# Interface changes in a minibinder against an M67 family metallopeptidase

The binder covered a surface of a Chloroflexota M67 family metallopeptidase that joined tyrosine-rich loops to a helix bearing leucines, a phenylalanine and charged side chains. The 65-residue minibinder met this surface with its second and third helices and the loop between them.

Target sequence: MKLSNTQLAQLIAHARRDAPNETCGLIGGKDQRALKIYPLKNTHATPRVNFYADPLELLAAFRDIEANGWEHLAIYHSHCATEAYPSETDIARAYYPDAAHLIISLADPEQPRTRAFRISAGQVTEISVEVSAAQ

Starting binder sequence: RRSSLTEREKEIVRKAIEAARRYKRNGRSPELLHELQEAFYPLFAAGGISPETIDAAERVVEAIR

Modelled complex:
Amino acid sequence: MKLSNTQLAQLIAHARRDAPNETCGLIGGKDQRALKIYPLKNTHATPRVNFYADPLELLAAFRDIEANGWEHLAIYHSHCATEAYPSETDIARAYYPDAAHLIISLADPEQPRTRAFRISAGQVTEISVEVSAAQ
Amino acid sequence: RRSSLTEREKEIVRKAIEAARRYKRNGRSPELLHELQEAFYPLFAAGGISPETIDAAERVVEAIR
């Protein structure tokens, strides 16, 4: 999938702002190119190690993706203390097999890592994240 | 796309609405929030993004309020 430098900076800034709680959100776009980031409120009961997007905000984001004729390219969340790799819980709750699962790790807060995965039927496959200059 | 929800999607919606009502009625407890989240999230995975699935999700969200 393809991100601009500005979009990657937005994801990292969101993760840093919400730390030590996990951040989450959606990415809408077309032809594997991110066009809009939808930051969402994490409403999980234990948000330091889990995420659930607020249902109202999730609905609003999906409505906007549909209204623009875009696709749900990615769901993203952060790991505040662990590597950028899906946990057992992330795999079990991967409801979107056709979307990328993008993870921002702040385990090294001076050097955030961003990785993306396809997760389907319990199988994890890493996918490339191309980052280009902002428009 | 489709003009109606599948039977699986209808069952997802029914369970999510019931979970939303229980959550609201019983003091919005963390346990019931977890049940609601687990019931709500599969809807878009099962049915994709469409006017029908968006309208169904709206009904669930209204039951939370």

All structures were modelled, and every statement about binding is a prediction from those models, not a measurement. Each round was compared with the baseline, the best design up to that point. All changes were made in the binder.

## Helix 2 and the connecting loop

In round 1, F44L reduced predicted binding. The phenylalanine on helix 2 had rested against target F62, whereas the leucine variant could not be placed reliably. The broad aromatic ring probably filled this hydrophobic site better. The starting design remained the baseline.

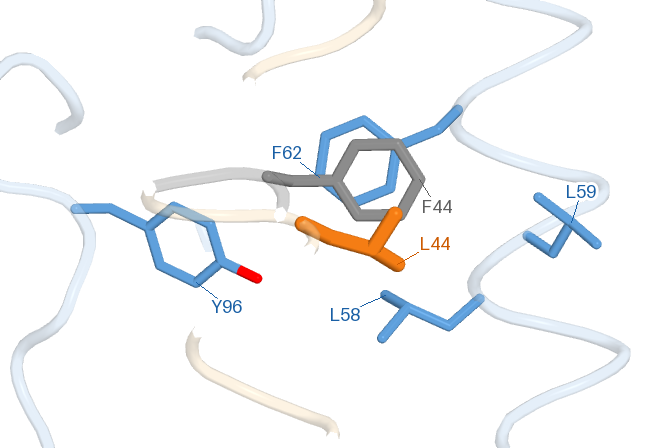
F44L near target L58, L59, F62 and Y96, with the old side chain gray, the new one orange and target residues blue. Dashes in these pictures mark polar contacts in a single prediction; some don't hold up in repeat predictions, and the text doesn't count them.

Round 2 tested I49L, and predicted binding was essentially unchanged. The loop isoleucine had touched target F62, I65 and E66; leucine kept only F62, while binder F44 gained contact with target Y96. These differences may have offset each other. The change was not kept.

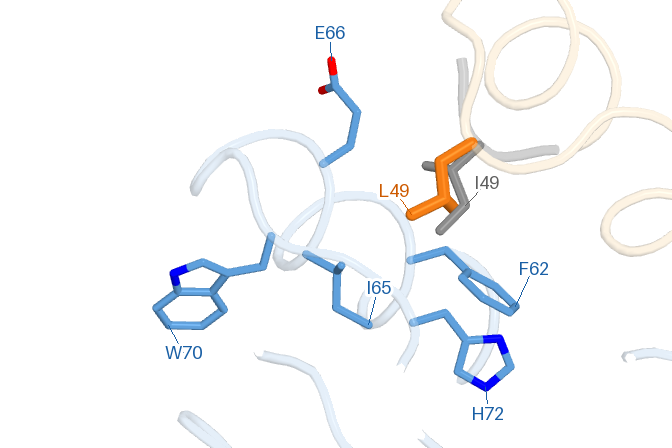
I49L beside target F62, I65, E66, W70 and H72.

Round 3 combined H34F, E38D and Y41E, and predicted affinity was higher. F34 still lay against target Y52 but lacked histidine's hydrogen bond. D38 preserved glutamate's hydrogen bonds to target Y52 and Y95 and its salt bridge with R93. E41 gave up tyrosine's contacts with target Y52 and A53, stayed against L58 and Y95, and hydrogen-bonded to Y96. Binder F44 also reached target L58 and L59. No single change could be credited, and all three entered the baseline.

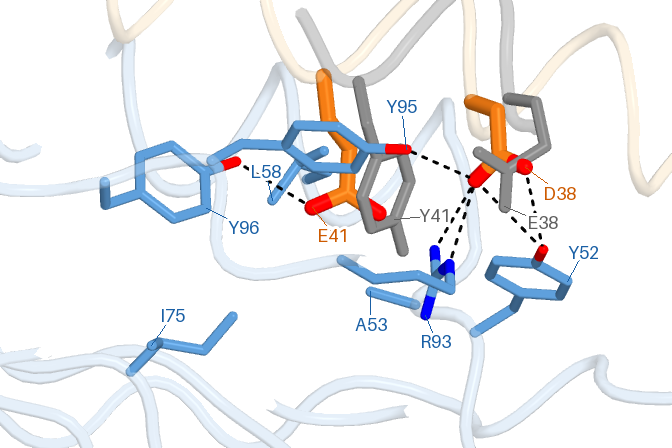
Y41E and E38D among target Y52, A53, L58, R93, Y95 and Y96.

## Helix 3 and its neighbours along the target helix

Predicted binding was improved by I54L in round 4. Isoleucine on helix 3 had contacted target L59, F62 and R63. Leucine lay against F62, R63 and E66 and made a backbone hydrogen bond to R63, while binder D55 gained a salt bridge with that arginine. Moving the side-chain branch away from the backbone may have let the helices settle together. L54 was carried forward.

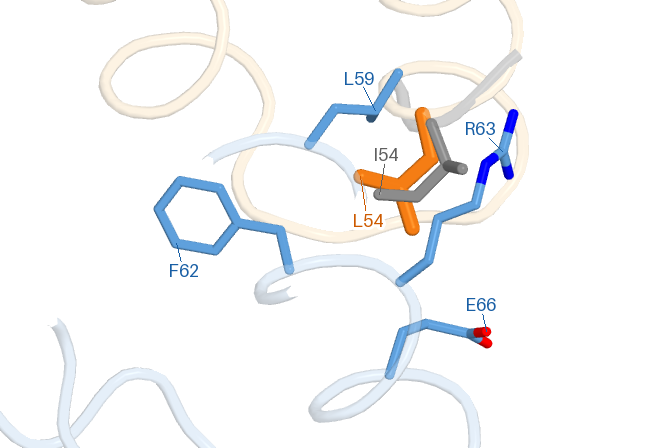
I54L against target L59, F62, R63 and E66.

P51L, in round 5, was predicted to be tolerated, with no clear gain. Both residues touched target E66 from the start of helix 3, so leucine found no new partner, and binder D38 lost its hydrogen bond to target Y52. The baseline kept proline.

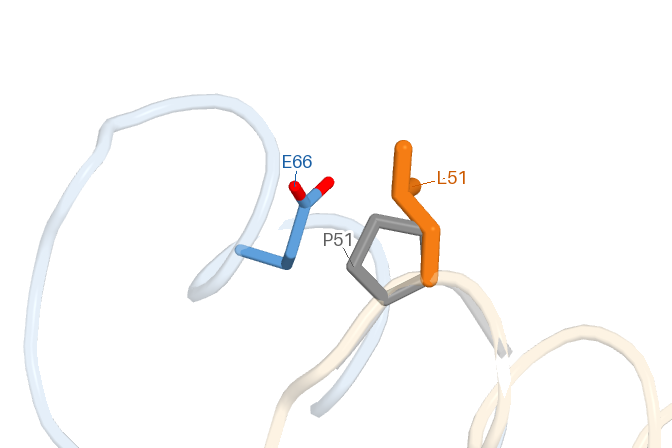
P51L next to target E66.

Round 6 introduced Q37L, E41M and L54F, which together greatly reduced predicted binding. No dependable pose emerged. Leucine and methionine side chains could not reproduce the hydrogen bonds from Q37 to target T43 and A53, or E41's polar links to R93 and Y96. Phenylalanine may also have crowded target F62 and R63. The effects could not be separated, and the set was discarded.

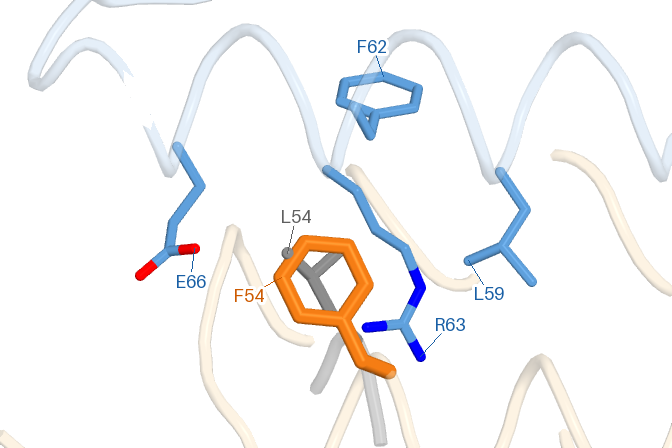
L54F with target L59, F62, R63 and E66.

With R65I in round 7, predicted affinity was much lower. The binder's terminal arginine had only grazed target L56, and isoleucine made no lasting contact. Yet the pose shifted: binder F34 left target Y52, and Q37 lost its hydrogen bonds to T43 and A53. The local contacts did not explain this distant effect. Arginine was retained.

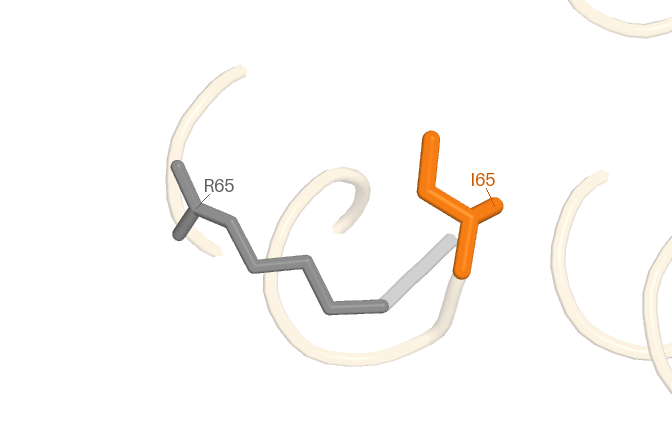
R65I, with the old binder laid onto the new pose and no target residue close enough to be drawn.

In round 8, F40I, L54F and E58Q were jointly predicted to be severely damaging. F40 had covered target P55, L54 had sat against F62, R63 and E66, and E58 had paired with R63. The variant had no trustworthy pose. Lost charge pairing or altered hydrophobic shape could have been responsible, and none of the changes was adopted.

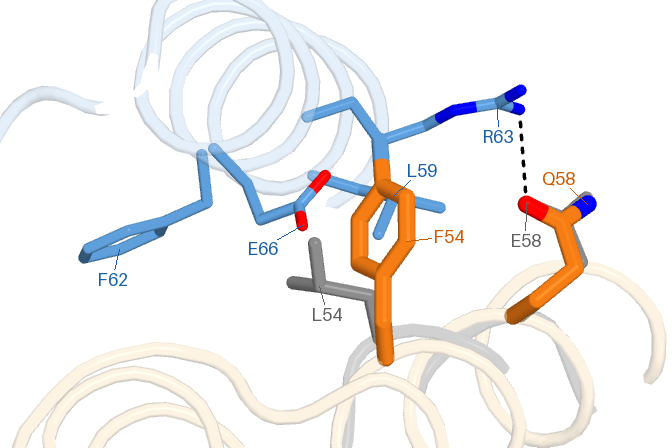
L54F and E58Q facing target L59, F62, R63 and E66.

Round 9 brought together A45G, P51L and V61L, and predicted binding was improved. Like the alanine before it, G45 only skirted the target near Y95 and Y96, and L51 kept proline's contact with E66. L61 added target P55 to valine's contacts with L56 and L59, although binder Q37 lost its hydrogen bond to T43. Fuller coverage of that nonpolar patch was a plausible contributor, but V61L was not tested alone. The trio became the baseline.

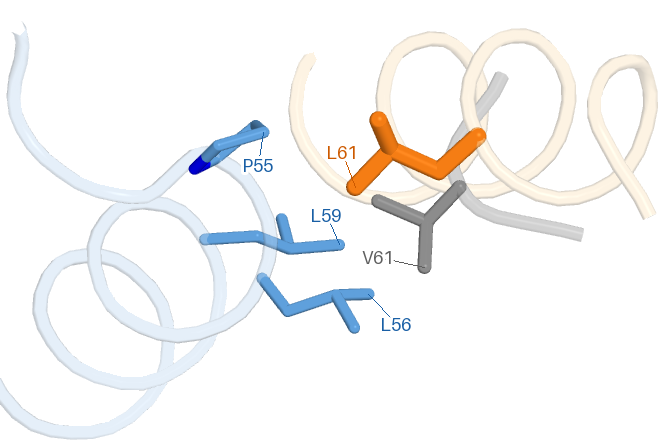
V61L over target P55, L56 and L59.

E58V lowered predicted affinity sharply in round 10. Glutamate had lain on target L59 while forming a salt bridge with R63. Valine touched P55, L56 and L59 in a shifted pose, in which binder F34 left target A45 and Y52 and Q37 lost its hydrogen bond to A53. The salt bridge probably helped hold the helices in register, a role that nonpolar contact did not replace. E58 stayed.

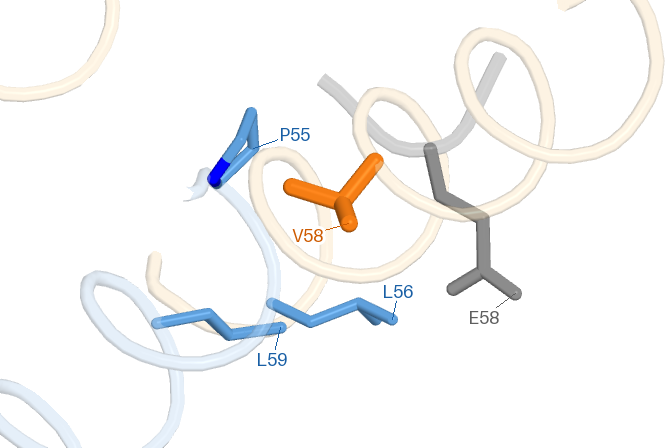
E58V near target P55, L56 and L59, with the old binder laid onto the new pose.

For D38T, L54E and A57Q in round 11, predicted binding was greatly reduced, and the binder could not be positioned with confidence. D38 had hydrogen-bonded to target Y52 and Y95, and A57 had lightly touched L59. Replacing L54 put a negative charge where leucine had met target F62 and acidic E66, a likely mismatch, though each change's share was unknown. The baseline stood.

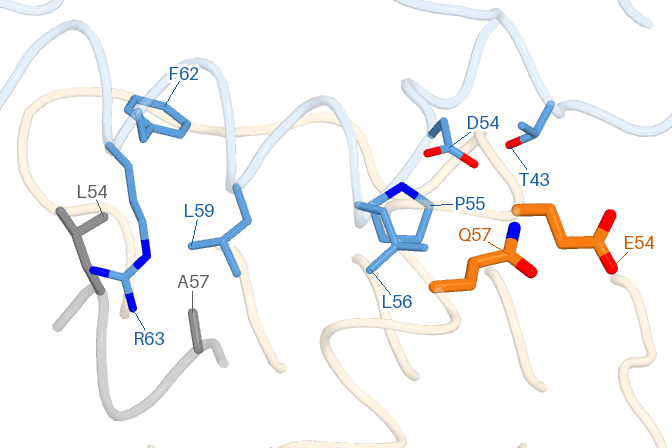
L54E and A57Q near target L59, F62 and R63, with the variant laid onto the earlier design's pose.

## The target loops around Y52 and adjoining sites

Round 12 restored the starting histidine through F34H, which was predicted to be advantageous. Histidine kept phenylalanine's contacts with target H44, A45 and Y52 and added a hydrogen bond to the A45 backbone. Binder Q37 also regained its bond to target T43. A ring that could both pack and hydrogen-bond appeared to suit this loop, and H34 joined the baseline.

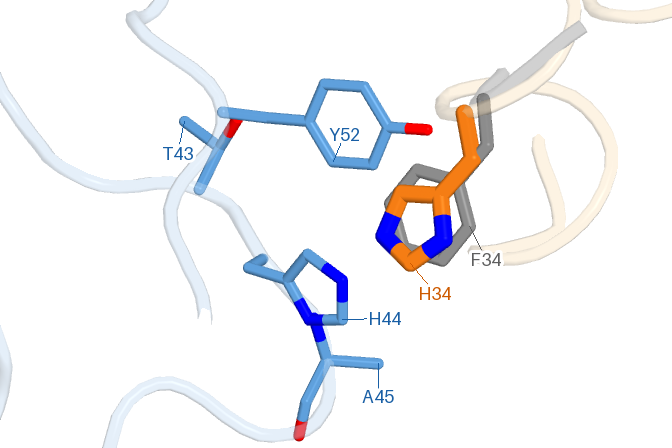
F34H beside target T43, H44, A45 and Y52.

Round 13 applied Q37D, F44L and E52V, and predicted affinity was far lower. D37 touched only target Y52, losing P55 and glutamine's hydrogen bonds to T43 and A53. L44 kept F62 but lost L58 and L59, in line with round 1. Binder position 52 had no persistent contact in either form. The two shortened interface side chains were the likelier causes, and the variant was dropped.

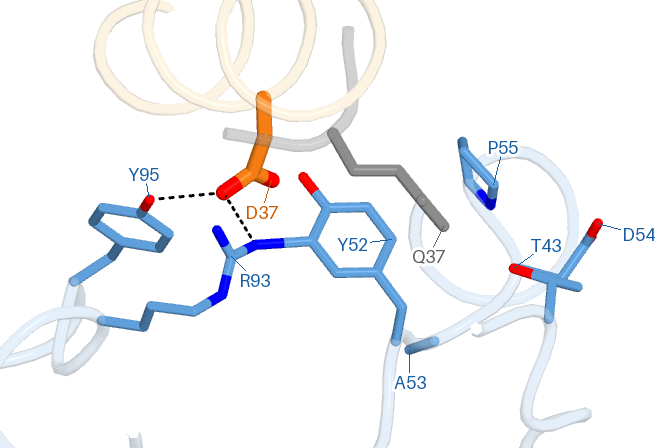
Q37D among target T43, Y52, A53, D54 and P55.

E31A, H34F and Q37D, combined in round 14, strongly reduced predicted binding. Binder position 31 stayed clear of the target. F34 and D37 each retained only target Y52, without their predecessors' hydrogen bonds, and binder D38 no longer lay against Y95. Helix 2 seemed to have lost much of its hold on the loops. The baseline was kept.

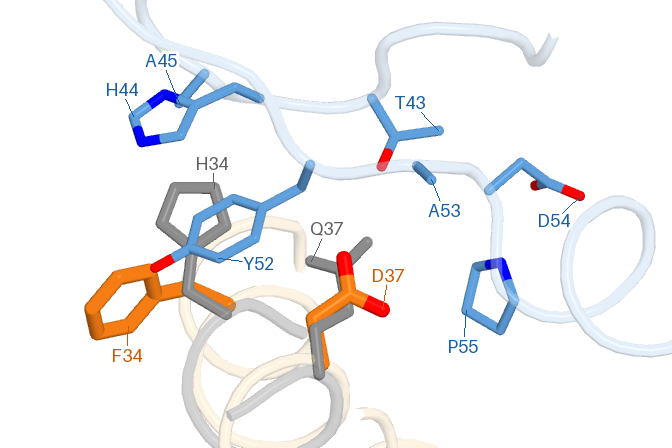
Q37D and H34F near target T43, H44, A45, Y52 and A53.

In round 15, D38Y was predicted to be highly damaging. Aspartate had linked target Y52 and Y95 through hydrogen bonds, whereas the tyrosine variant gave no reliable pose. Because glutamate had made the same bonds, the site appeared to favor a carboxylate over a bulky neutral ring. D38 was retained.

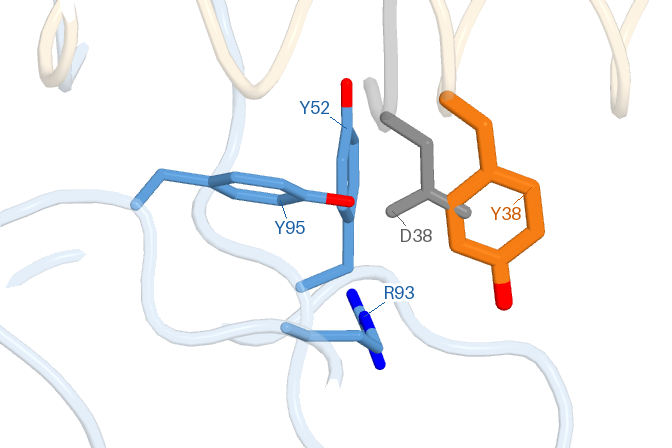
D38Y with target Y52, R93 and Y95.

Round 16 grouped H34F, Q37D and I49L, and predicted affinity fell steeply. Much of the packing survived, and L49 added target E71 to isoleucine's contacts. However, the hydrogen bonds from binder positions 34 and 37 disappeared, as did that from D38 to target Y95. A new salt bridge between binder E41 and target R93 apparently did not compensate. These changes were rejected.

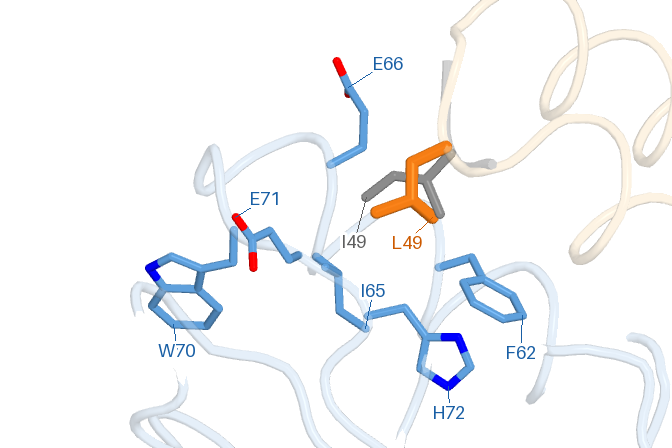
I49L near target F62, I65, E66, W70, E71 and H72.

Q37D alone, in round 17, greatly reduced predicted binding and left the pose unresolved. Glutamine had touched target Y52 and P55 and hydrogen-bonded to T43 and the A53 backbone. Aspartate was shorter, charged and lacked an amide donor, so it probably could not bridge those partners. This change may thus have sufficed for the losses in rounds 13, 14 and 16. Q37 was kept.

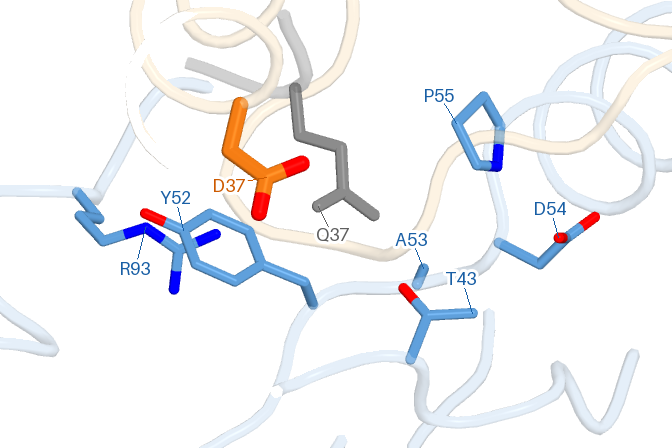
Q37D near target T43, Y52, A53, D54 and P55, with the variant laid onto the earlier design's pose.

## The interface as a whole

The best design was the round 12 baseline, which differed from the start by E38D, Y41E, A45G, P51L, I54L and V61L. Its predicted affinity was far higher, and its interface was modelled with confidence.

Final binder sequence: RRSSLTEREKEIVRKAIEAARRYKRNGRSPELLHELQDAFEPLFGAGGISLETLDAAERVLEAIR

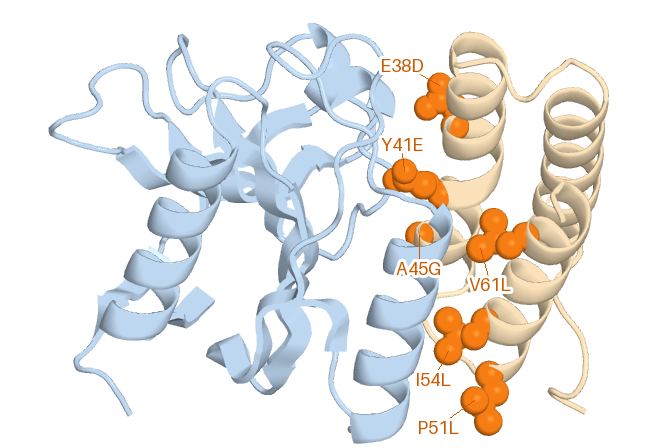
The final complex, with the target pale blue, the binder pale orange and side chains that differ from the start as orange spheres.

Against the target loops, the predictions favored hydrogen-bonding side chains: histidine at binder position 34 for the A45 backbone, glutamine at 37 for T43 and A53, and a carboxylate at 38 for Y52 and Y95. Binder E41 reached target Y96, though its benefit was never isolated.

Along the target helix, they favored phenylalanine at binder position 44 and leucine at 54 around F62, with binder F40, I49 and L61 extending the nonpolar cover and D55 and E58 pairing with target R63. Binder positions 49 and 51 tolerated leucine. The predictions argued against aspartate at 37, tyrosine at 38, leucine at 44, valine at 58 and, for reasons the contacts left unclear, isoleucine at 65.